Replacing side chains in a nanobody against a DUF2267 protein

The target was a DUF2267 domain-containing protein from Pseudonocardiaceae, possibly a single domain of it: MDYHQFVDEVAERADVSREQAEALTRATLWTLGERITGGEARHIAGQLPVELQTRLIAAEEEAEGFSLDEFIRRTAERAGVDRGTADIGTAAVFATLRDTISGDDVRHMMSQLPLEFREVAPGPRLSDVRVTGGDLP

The starting binder was a nanobody of 115 residues: QVQLQESGGGLVQPGGSLRLSCAASGSISSFKLLGWYRQPPGKQREWVATIYKSGRILYADSVKGRFAISRDNAKNTVYLQMNDLKPEDTAVYYCNAADPNGDSWGQGTQVTVSS

Predicted complex (target, then binder):
Amino acid sequence: MDYHQFVDEVAERADVSREQAEALTRATLWTLGERITGGEARHIAGQLPVELQTRLIAAEEEAEGFSLDEFIRRTAERAGVDRGTADIGTAAVFATLRDTISGDDVRHMMSQLPLEFREVAPGPRLSDVRVTGGDLP
Amino acid sequence: QVQLQESGGGLVQPGGSLRLSCAASGSISSFKLLGWYRQPPGKQREWVATIYKSGRILYADSVKGRFAISRDNAKNTVYLQMNDLKPEDTAVYYCNAADPNGDSWGQGTQVTVSS
């Protein structure tokens, strides 16, 4: 999945503009890099478009231990969106990330996160019914 | 955001050396990471090296042992020392600075390794 495809998926899943999807994607991935170990973040980054790798490569070795609530608060601030938009955007980015990286790496990443993150990540795509054939921009 | 300008590129023979510089228009001390990327002819941009605010350094496997990244916060400059250059190192080299709000990219400098 290239950068434009990744951003388009986030925009469609979150029902936001492409500009907001870019901001949400950048903010969510940066915040994820703070919440998981640096080794895991770099491992995931290697499966992403290069334009997004910088967001996770920023991760240092030690993970911070903050809650999902704090995750969404940081994401909202960094993306310049309200809390509700950040909630939806975080779920959309996690879903798109799950479609982009290997299943083993999804499981390994999720093992580093509190159980409350599992309720966010597995949600259905907001536009799933419209992508069954020939979905073009 | 900060403006970045690369310099030091050029034509060099295999086995030669070049030192790239990336001058910033403002302070680089606040950025969490500074890095170098390259775009070989006809290929996607690829990561080369990163230096963290903490001073930790990472390299791509293809350049490990040949390239050295460094920073001078007082001069607001990032460097890439490239030794034992190979034809496959031919690319446009880009400097990057990143923080939570986004990335700054330079315009790039051409490195050509050719006999």

The site on the target comprised Trp30, Arg42, Val50, Glu51, Gln53, Thr54, Arg55, Ile57, Ala58, Glu77 and Arg78 in helices, with Ala59, Glu60 and Glu61 in a loop. Numbering runs sequentially along each chain and follows no antibody scheme. Every structure was modeled and every verdict on binding was a prediction from a computed interface score, with nothing measured.

The nanobody's CDR1 loop lay against target Trp30, Ala58 and Glu60, CDR2 reached Arg42 and the stretch from Ile57 to Glu61, and CDR3 met Trp30, Thr54, Arg55 and Arg78. Its framework covered target Val50, Thr54 and Ile57. Each design added script-chosen replacements to the current lead, initially the starting nanobody, and was compared with it. All replacements were in the binder.

The first design carried p.Leu33Phe in CDR1, where leucine had rested against target Ala58. It was inferior by the score and was dropped. No reliable pose emerged, so a lack of room for the rigid ring was only a plausible guess.

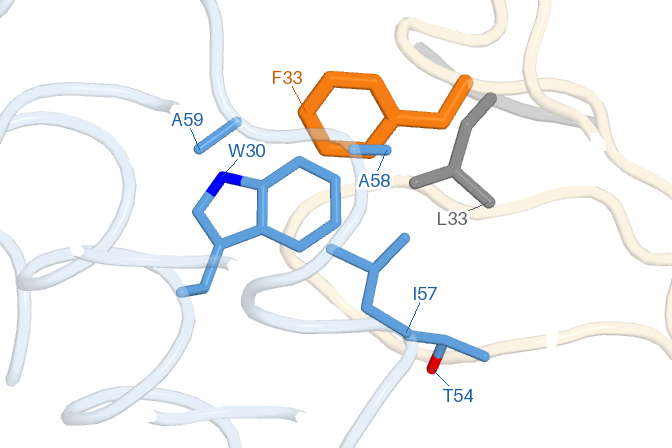
The p.Leu33Phe replacement, with the old side chain in gray, the new one in orange and target residues, including Trp30 and Ala58, in blue. Only one of the repeated predictions is pictured each time, with dashes for its possible hydrogen bonds; the description keeps to bonds found in a majority of the models.

Another design paired p.Leu33Ile with p.Asp99Lys, changing that same leucine and a CDR3 aspartate whose backbone hydrogen-bonded to target Arg55. The score was about level, and the current lead stayed. Ile33 touched target Trp30 as well as Ala58, while Lys99 kept the backbone bond. Isoleucine matches leucine in size, and a backbone bond can survive a change of side chain, which may explain the tolerance.

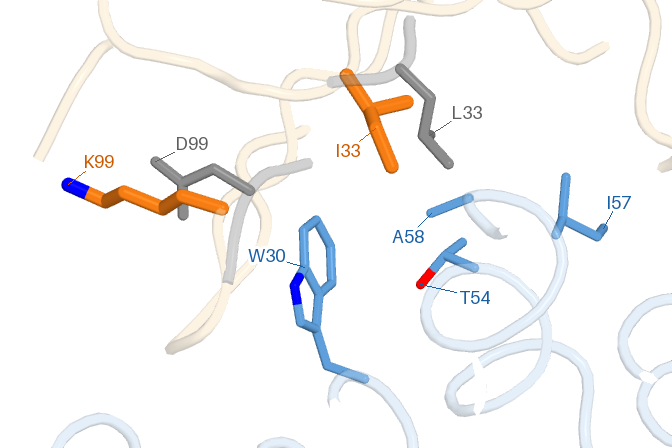
The p.Leu33Ile and p.Asp99Lys replacements, with target Trp30, Thr54, Ile57 and Ala58.

In CDR3, p.Gly102Ile replaced a glycine that only grazed target Arg55. The design scored much like the current lead and was not kept. Isoleucine made equally little contact, suggesting that its added bulk found nothing to bury itself against.

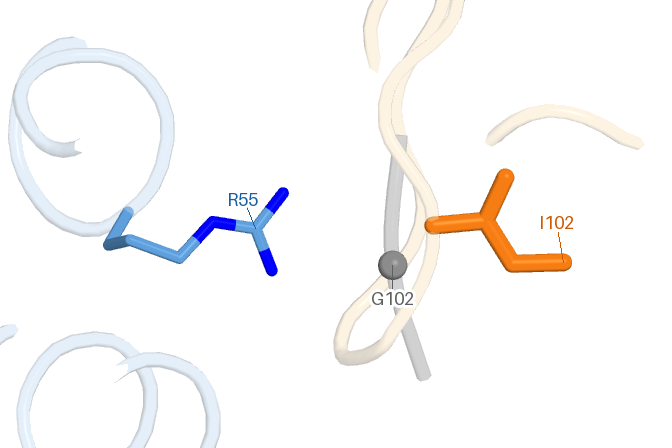
The p.Gly102Ile replacement beside target Arg55.

Next, p.Lys32Met, p.Leu33His and p.Asn96Gly came together. Lys32 had leaned on target Trp30 and Glu60, Leu33 on Ala58, and Asn96 had brushed Thr54. The combination was inferior by the score and was discarded. It gave no dependable pose. A ring at position 33 might again have fitted poorly, but the three effects could not be separated.

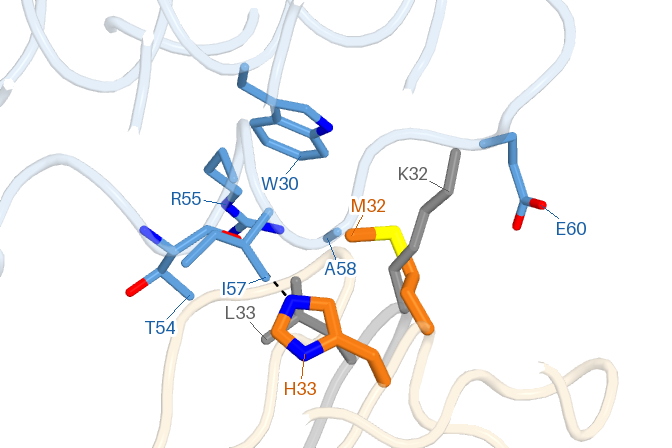
The p.Leu33His and p.Lys32Met replacements, with target Trp30, Ala58 and Glu60.

The pair p.Ala98Leu and p.Asp103Glu lengthened two CDR3 side chains. Ala98 had sat against target Trp30, while Asp103 had hydrogen-bonded to Thr54 and formed a salt bridge with Arg55. By the score this design was inferior, so the current lead remained. With its placement uncertain, either crowding near the tryptophan or disturbed polar contacts could have been responsible.

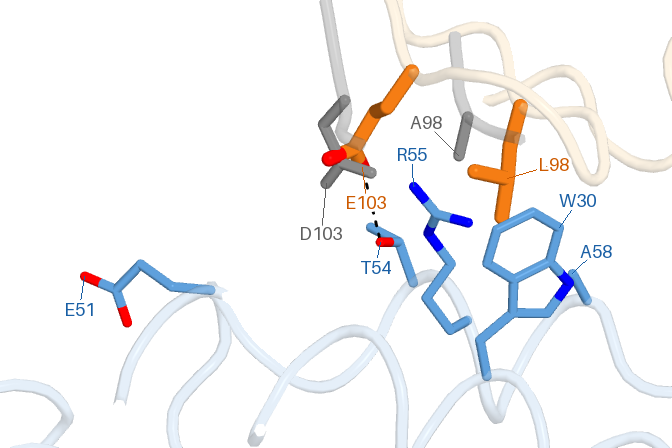
The p.Asp103Glu and p.Ala98Leu replacements, with target Trp30, Thr54 and Arg55.

The following design combined p.Lys32Asp, p.Asn101Tyr and p.Asp103Glu. Lys32 had contacted target Trp30 and Glu60, Asn101 had only skimmed Arg55 and Arg78, and Asp103 had engaged Thr54 and Arg55. It was superior by the score and became the current lead. Tyr101 lay against target Glu77 and Arg78 and hydrogen-bonded to Glu77. Asp32 retained only the Trp30 contact, and Glu103 kept the Thr54 bond without the salt bridge. Tyrosine offers both a broad face and a hydroxyl, making it an attractive explanation, although no design isolated it.

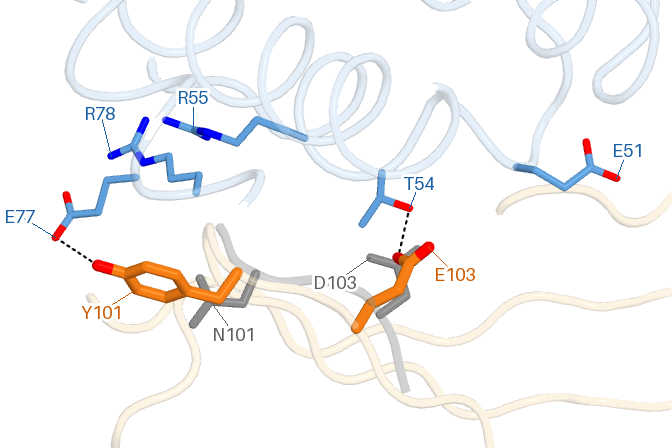
The p.Asp103Glu and p.Asn101Tyr replacements, with target Thr54, Arg55, Glu77 and Arg78.

In CDR2, p.Ser54Arg and p.Leu58Phe altered a serine with no consistent partner and a leucine then touching target Ala58. The score hardly moved, and neither was retained. Arg54 also found no lasting partner, and Phe58 settled against target Glu61, apparently trading one modest contact for another.

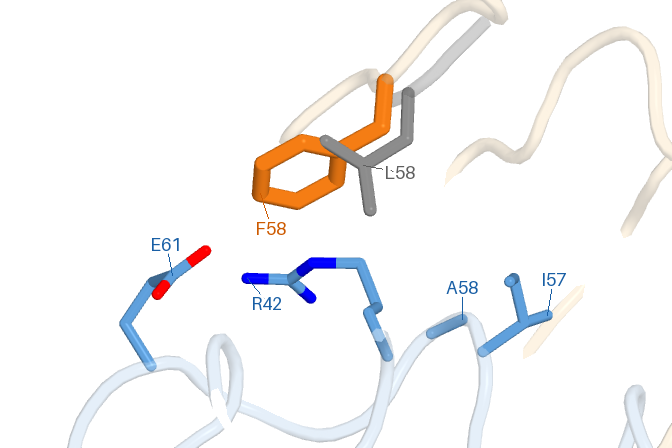
The p.Leu58Phe replacement, with target Arg42, Ala58 and Glu61.

On its own, p.Ala98Trp replaced an alanine that by then made only light contact with target Trp30 and Thr54. The design was far inferior by the score and was rejected. No trustworthy pose was found. Together with the earlier leucine design, this suggested that position 98 had little spare room.

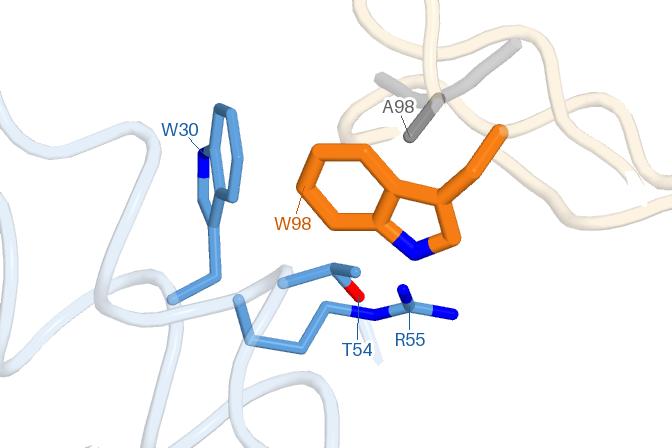
The p.Ala98Trp replacement, with target Trp30, Thr54 and Arg55.

A further design joined p.Tyr52Arg, p.Leu58Ser and p.Ala98Leu. Tyr52 in CDR2 had hydrogen-bonded to the backbone of target Ala58 and pressed against Ala58 and Glu60. Leu58 had also met target Ala58, and Ala98 had lain lightly on Trp30 and Thr54. The score placed it as far inferior, leaving the current lead unchanged. The complex could not be modeled with confidence. Enlargement of position 98 was the recurring suspect, though this design alone could not establish that.

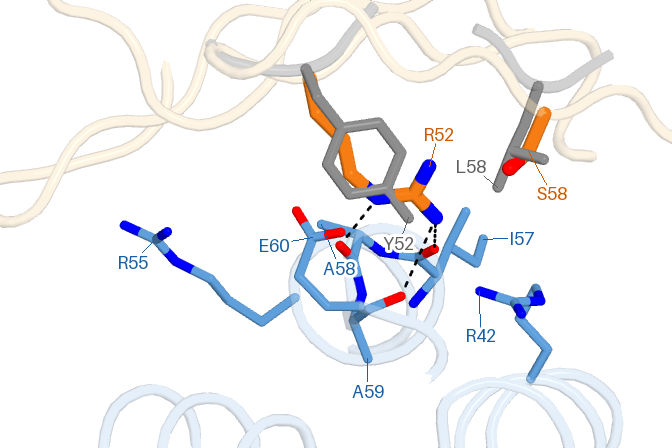
The p.Tyr52Arg and p.Leu58Ser replacements, with target Arg42, Ala58 and Glu60.

Then p.Tyr52Arg was tried alone, replacing the tyrosine that met target Ala58 and Glu60. Far superior by the score, this design became the current lead. Arg52 preserved the backbone bond and the packing while adding a salt bridge to target Glu60, and framework Tyr37 and Trp105 regained contact with target Thr54. A long, positive hydrogen-bond donor probably suited the backbone carbonyls and acidic side chains of this stretch. The preceding design had evidently been held back by its other replacements.

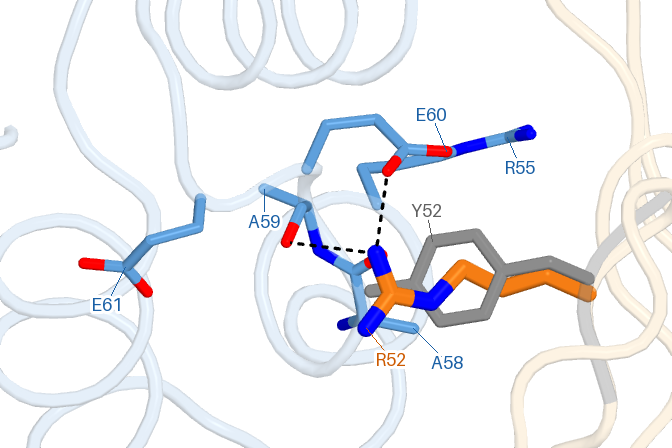
The p.Tyr52Arg replacement, with target Ala58, Ala59, Glu60 and Glu61.

Back in CDR1, p.Leu33Ala shortened a leucine that now rested on target Trp30. The result was superior by the score and took over as the current lead. Ala33 itself scarcely reached target Ala58, but in CDR3 Ala98 gained contact with target Trp30, the Pro100 backbone bonded to Arg55, and Tyr101 bonded to Glu77. Removing bulk may have let the neighboring loop seat more closely, which also fitted the poorer results with rings at position 33.

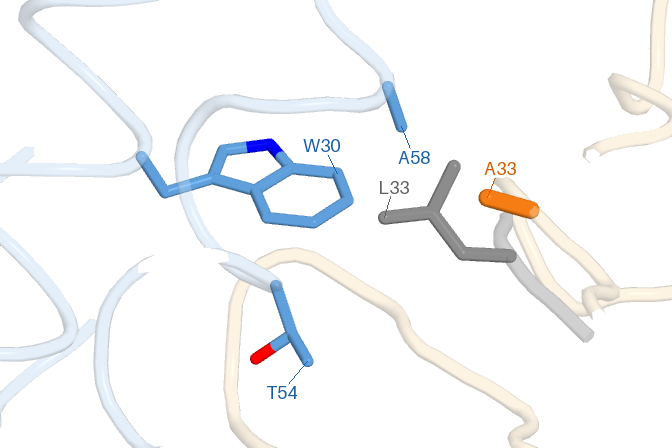
The p.Leu33Ala replacement, with target Trp30, Thr54 and Ala58.

The replacements p.Arg52Glu and p.Arg56Tyr removed two positive charges from CDR2. Arg52 had bonded to the backbone of target Ala58 and Ala59 and paired with Glu60, while Arg56 had formed a salt bridge with Glu61. This design proved inferior by the score and was set aside. Glu52 lost the backbone bonds and brought a negative charge close to target Glu60, and Tyr56 touched Glu61 without a salt bridge. Repulsion and lost hydrogen bonds were likely causes, although the replacements were not tested separately.

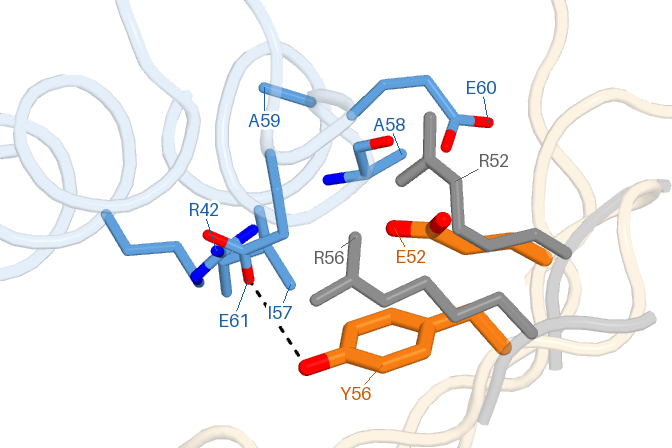
The p.Arg52Glu and p.Arg56Tyr replacements, with target Ala58, Ala59, Glu60 and Glu61.

With p.Arg56Ser and p.Leu58Ser, serines replaced the arginine paired with target Glu61 and a leucine then lying against target Arg42. By the score the design was superior, and it became the current lead. Ser58 hydrogen-bonded to target Arg42, whereas Ser56 had little contact with Glu60 or Glu61. Binder Arg52 lost its salt bridge but gained a bond to the backbone of target Ile57, and binder Thr50 and Ala33 gained packing. Smaller side chains may have allowed a closer fit that outweighed the lost charge pairs, though neither serine could be credited alone.

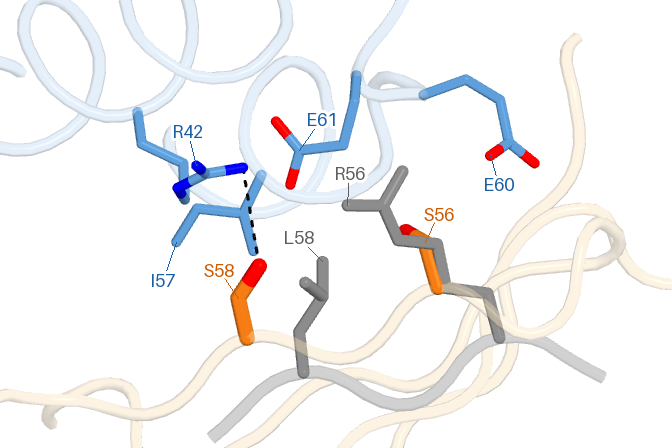
The p.Leu58Ser and p.Arg56Ser replacements, with target Arg42, Ile57, Glu60 and Glu61.

The replacement p.Ser56Asn enlarged the serine at the fringe of target Glu60 and Glu61. The score was essentially unchanged, and serine stayed. Asn56 reached target Glu61, but binder Ser58 lost its bond to Arg42, so gain and loss may have canceled.

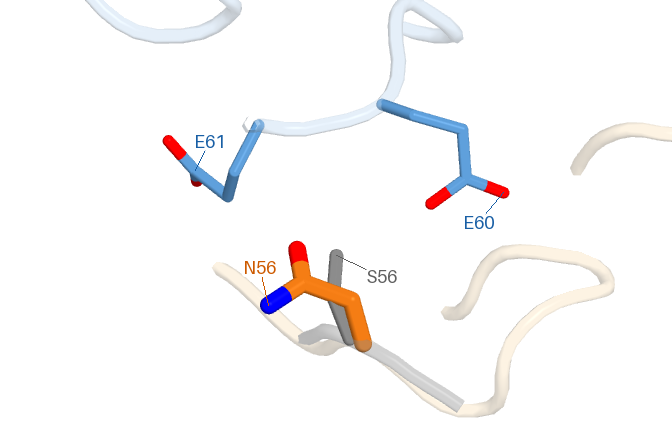
The p.Ser56Asn replacement, with target Glu60 and Glu61.

In CDR3, p.Glu103Gln neutralized a glutamate that touched and hydrogen-bonded to target Thr54. This design was comparable by the score and was not adopted. Gln103 kept those contacts and added a bond to the backbone of target Glu51. Hydrogen bonding therefore seemed more relevant here than negative charge.

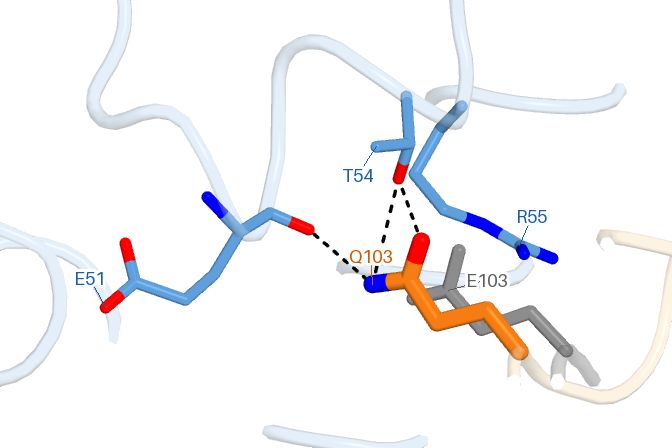
The p.Glu103Gln replacement, with target Glu51, Thr54 and Arg55.

The replacement p.Gly102Lys changed a glycine whose backbone now bonded to target Arg55. The design roughly tied with the current lead, which stayed. Lys102 only brushed target Arg55, and binder Tyr101 lost its packing against Glu77, while small contacts appeared elsewhere. As with isoleucine, a side chain here seemed to offer little.

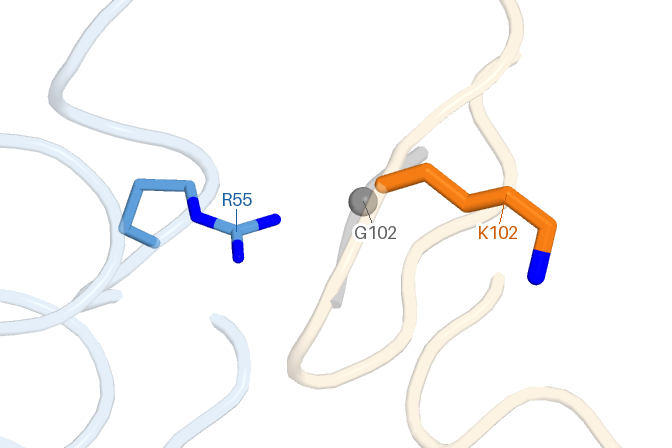
The p.Gly102Lys replacement beside target Arg55.

The best design overall carried p.Lys32Asp, p.Leu33Ala, p.Tyr52Arg, p.Arg56Ser, p.Leu58Ser, p.Asn101Tyr and p.Asp103Glu. It was far superior to the starting nanobody by the score, and its interface was predicted with confidence.

Its sequence was: QVQLQESGGGLVQPGGSLRLSCAASGSISSFDALGWYRQPPGKQREWVATIRKSGSISYADSVKGRFAISRDNAKNTVYLQMNDLKPEDTAVYYCNAADPYGESWGQGTQVTVSS

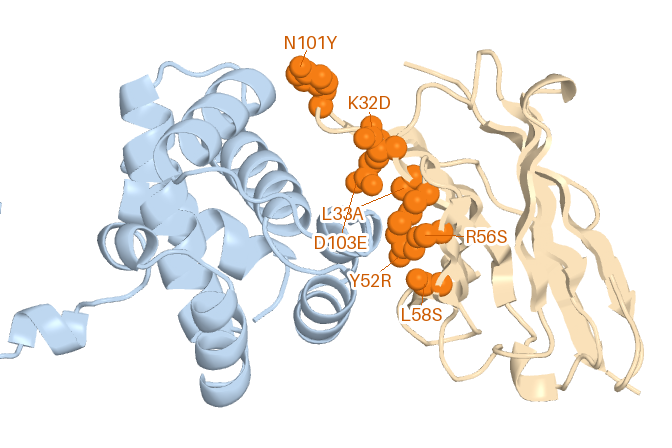
The whole final complex, with the target in pale blue, the binder in pale orange and side chains differing from the start as orange spheres.

Against this target, the predictions favored arginine at binder position 52, where it could donate hydrogen bonds to the target backbone between Ile57 and Ala59 and lie against Glu60. They favored alanine at binder positions 33 and 98, near target Ala58 and Trp30. Less certainly, because these arrived in combinations, they favored serines at 56 and 58, the latter facing target Arg42, and tyrosine at 101 against target Glu77 and Arg78. Position 103 accepted an acid or an amide that could bond to target Thr54.

The rest of the modeled interface rested on CDR3 backbone bonds to target Arg55, Pro100 against target Trp30 and Arg78, and framework Tyr37, Arg45, Trp47 and Trp105 over target Val50, Thr54 and Ile57, though that proline and those framework residues were never varied. Side chains added at binder position 102 brought no predicted gain. The predictions argued against rings at 33, anything bulky at 98 and, more tentatively, an acid at 52 beside target Glu60.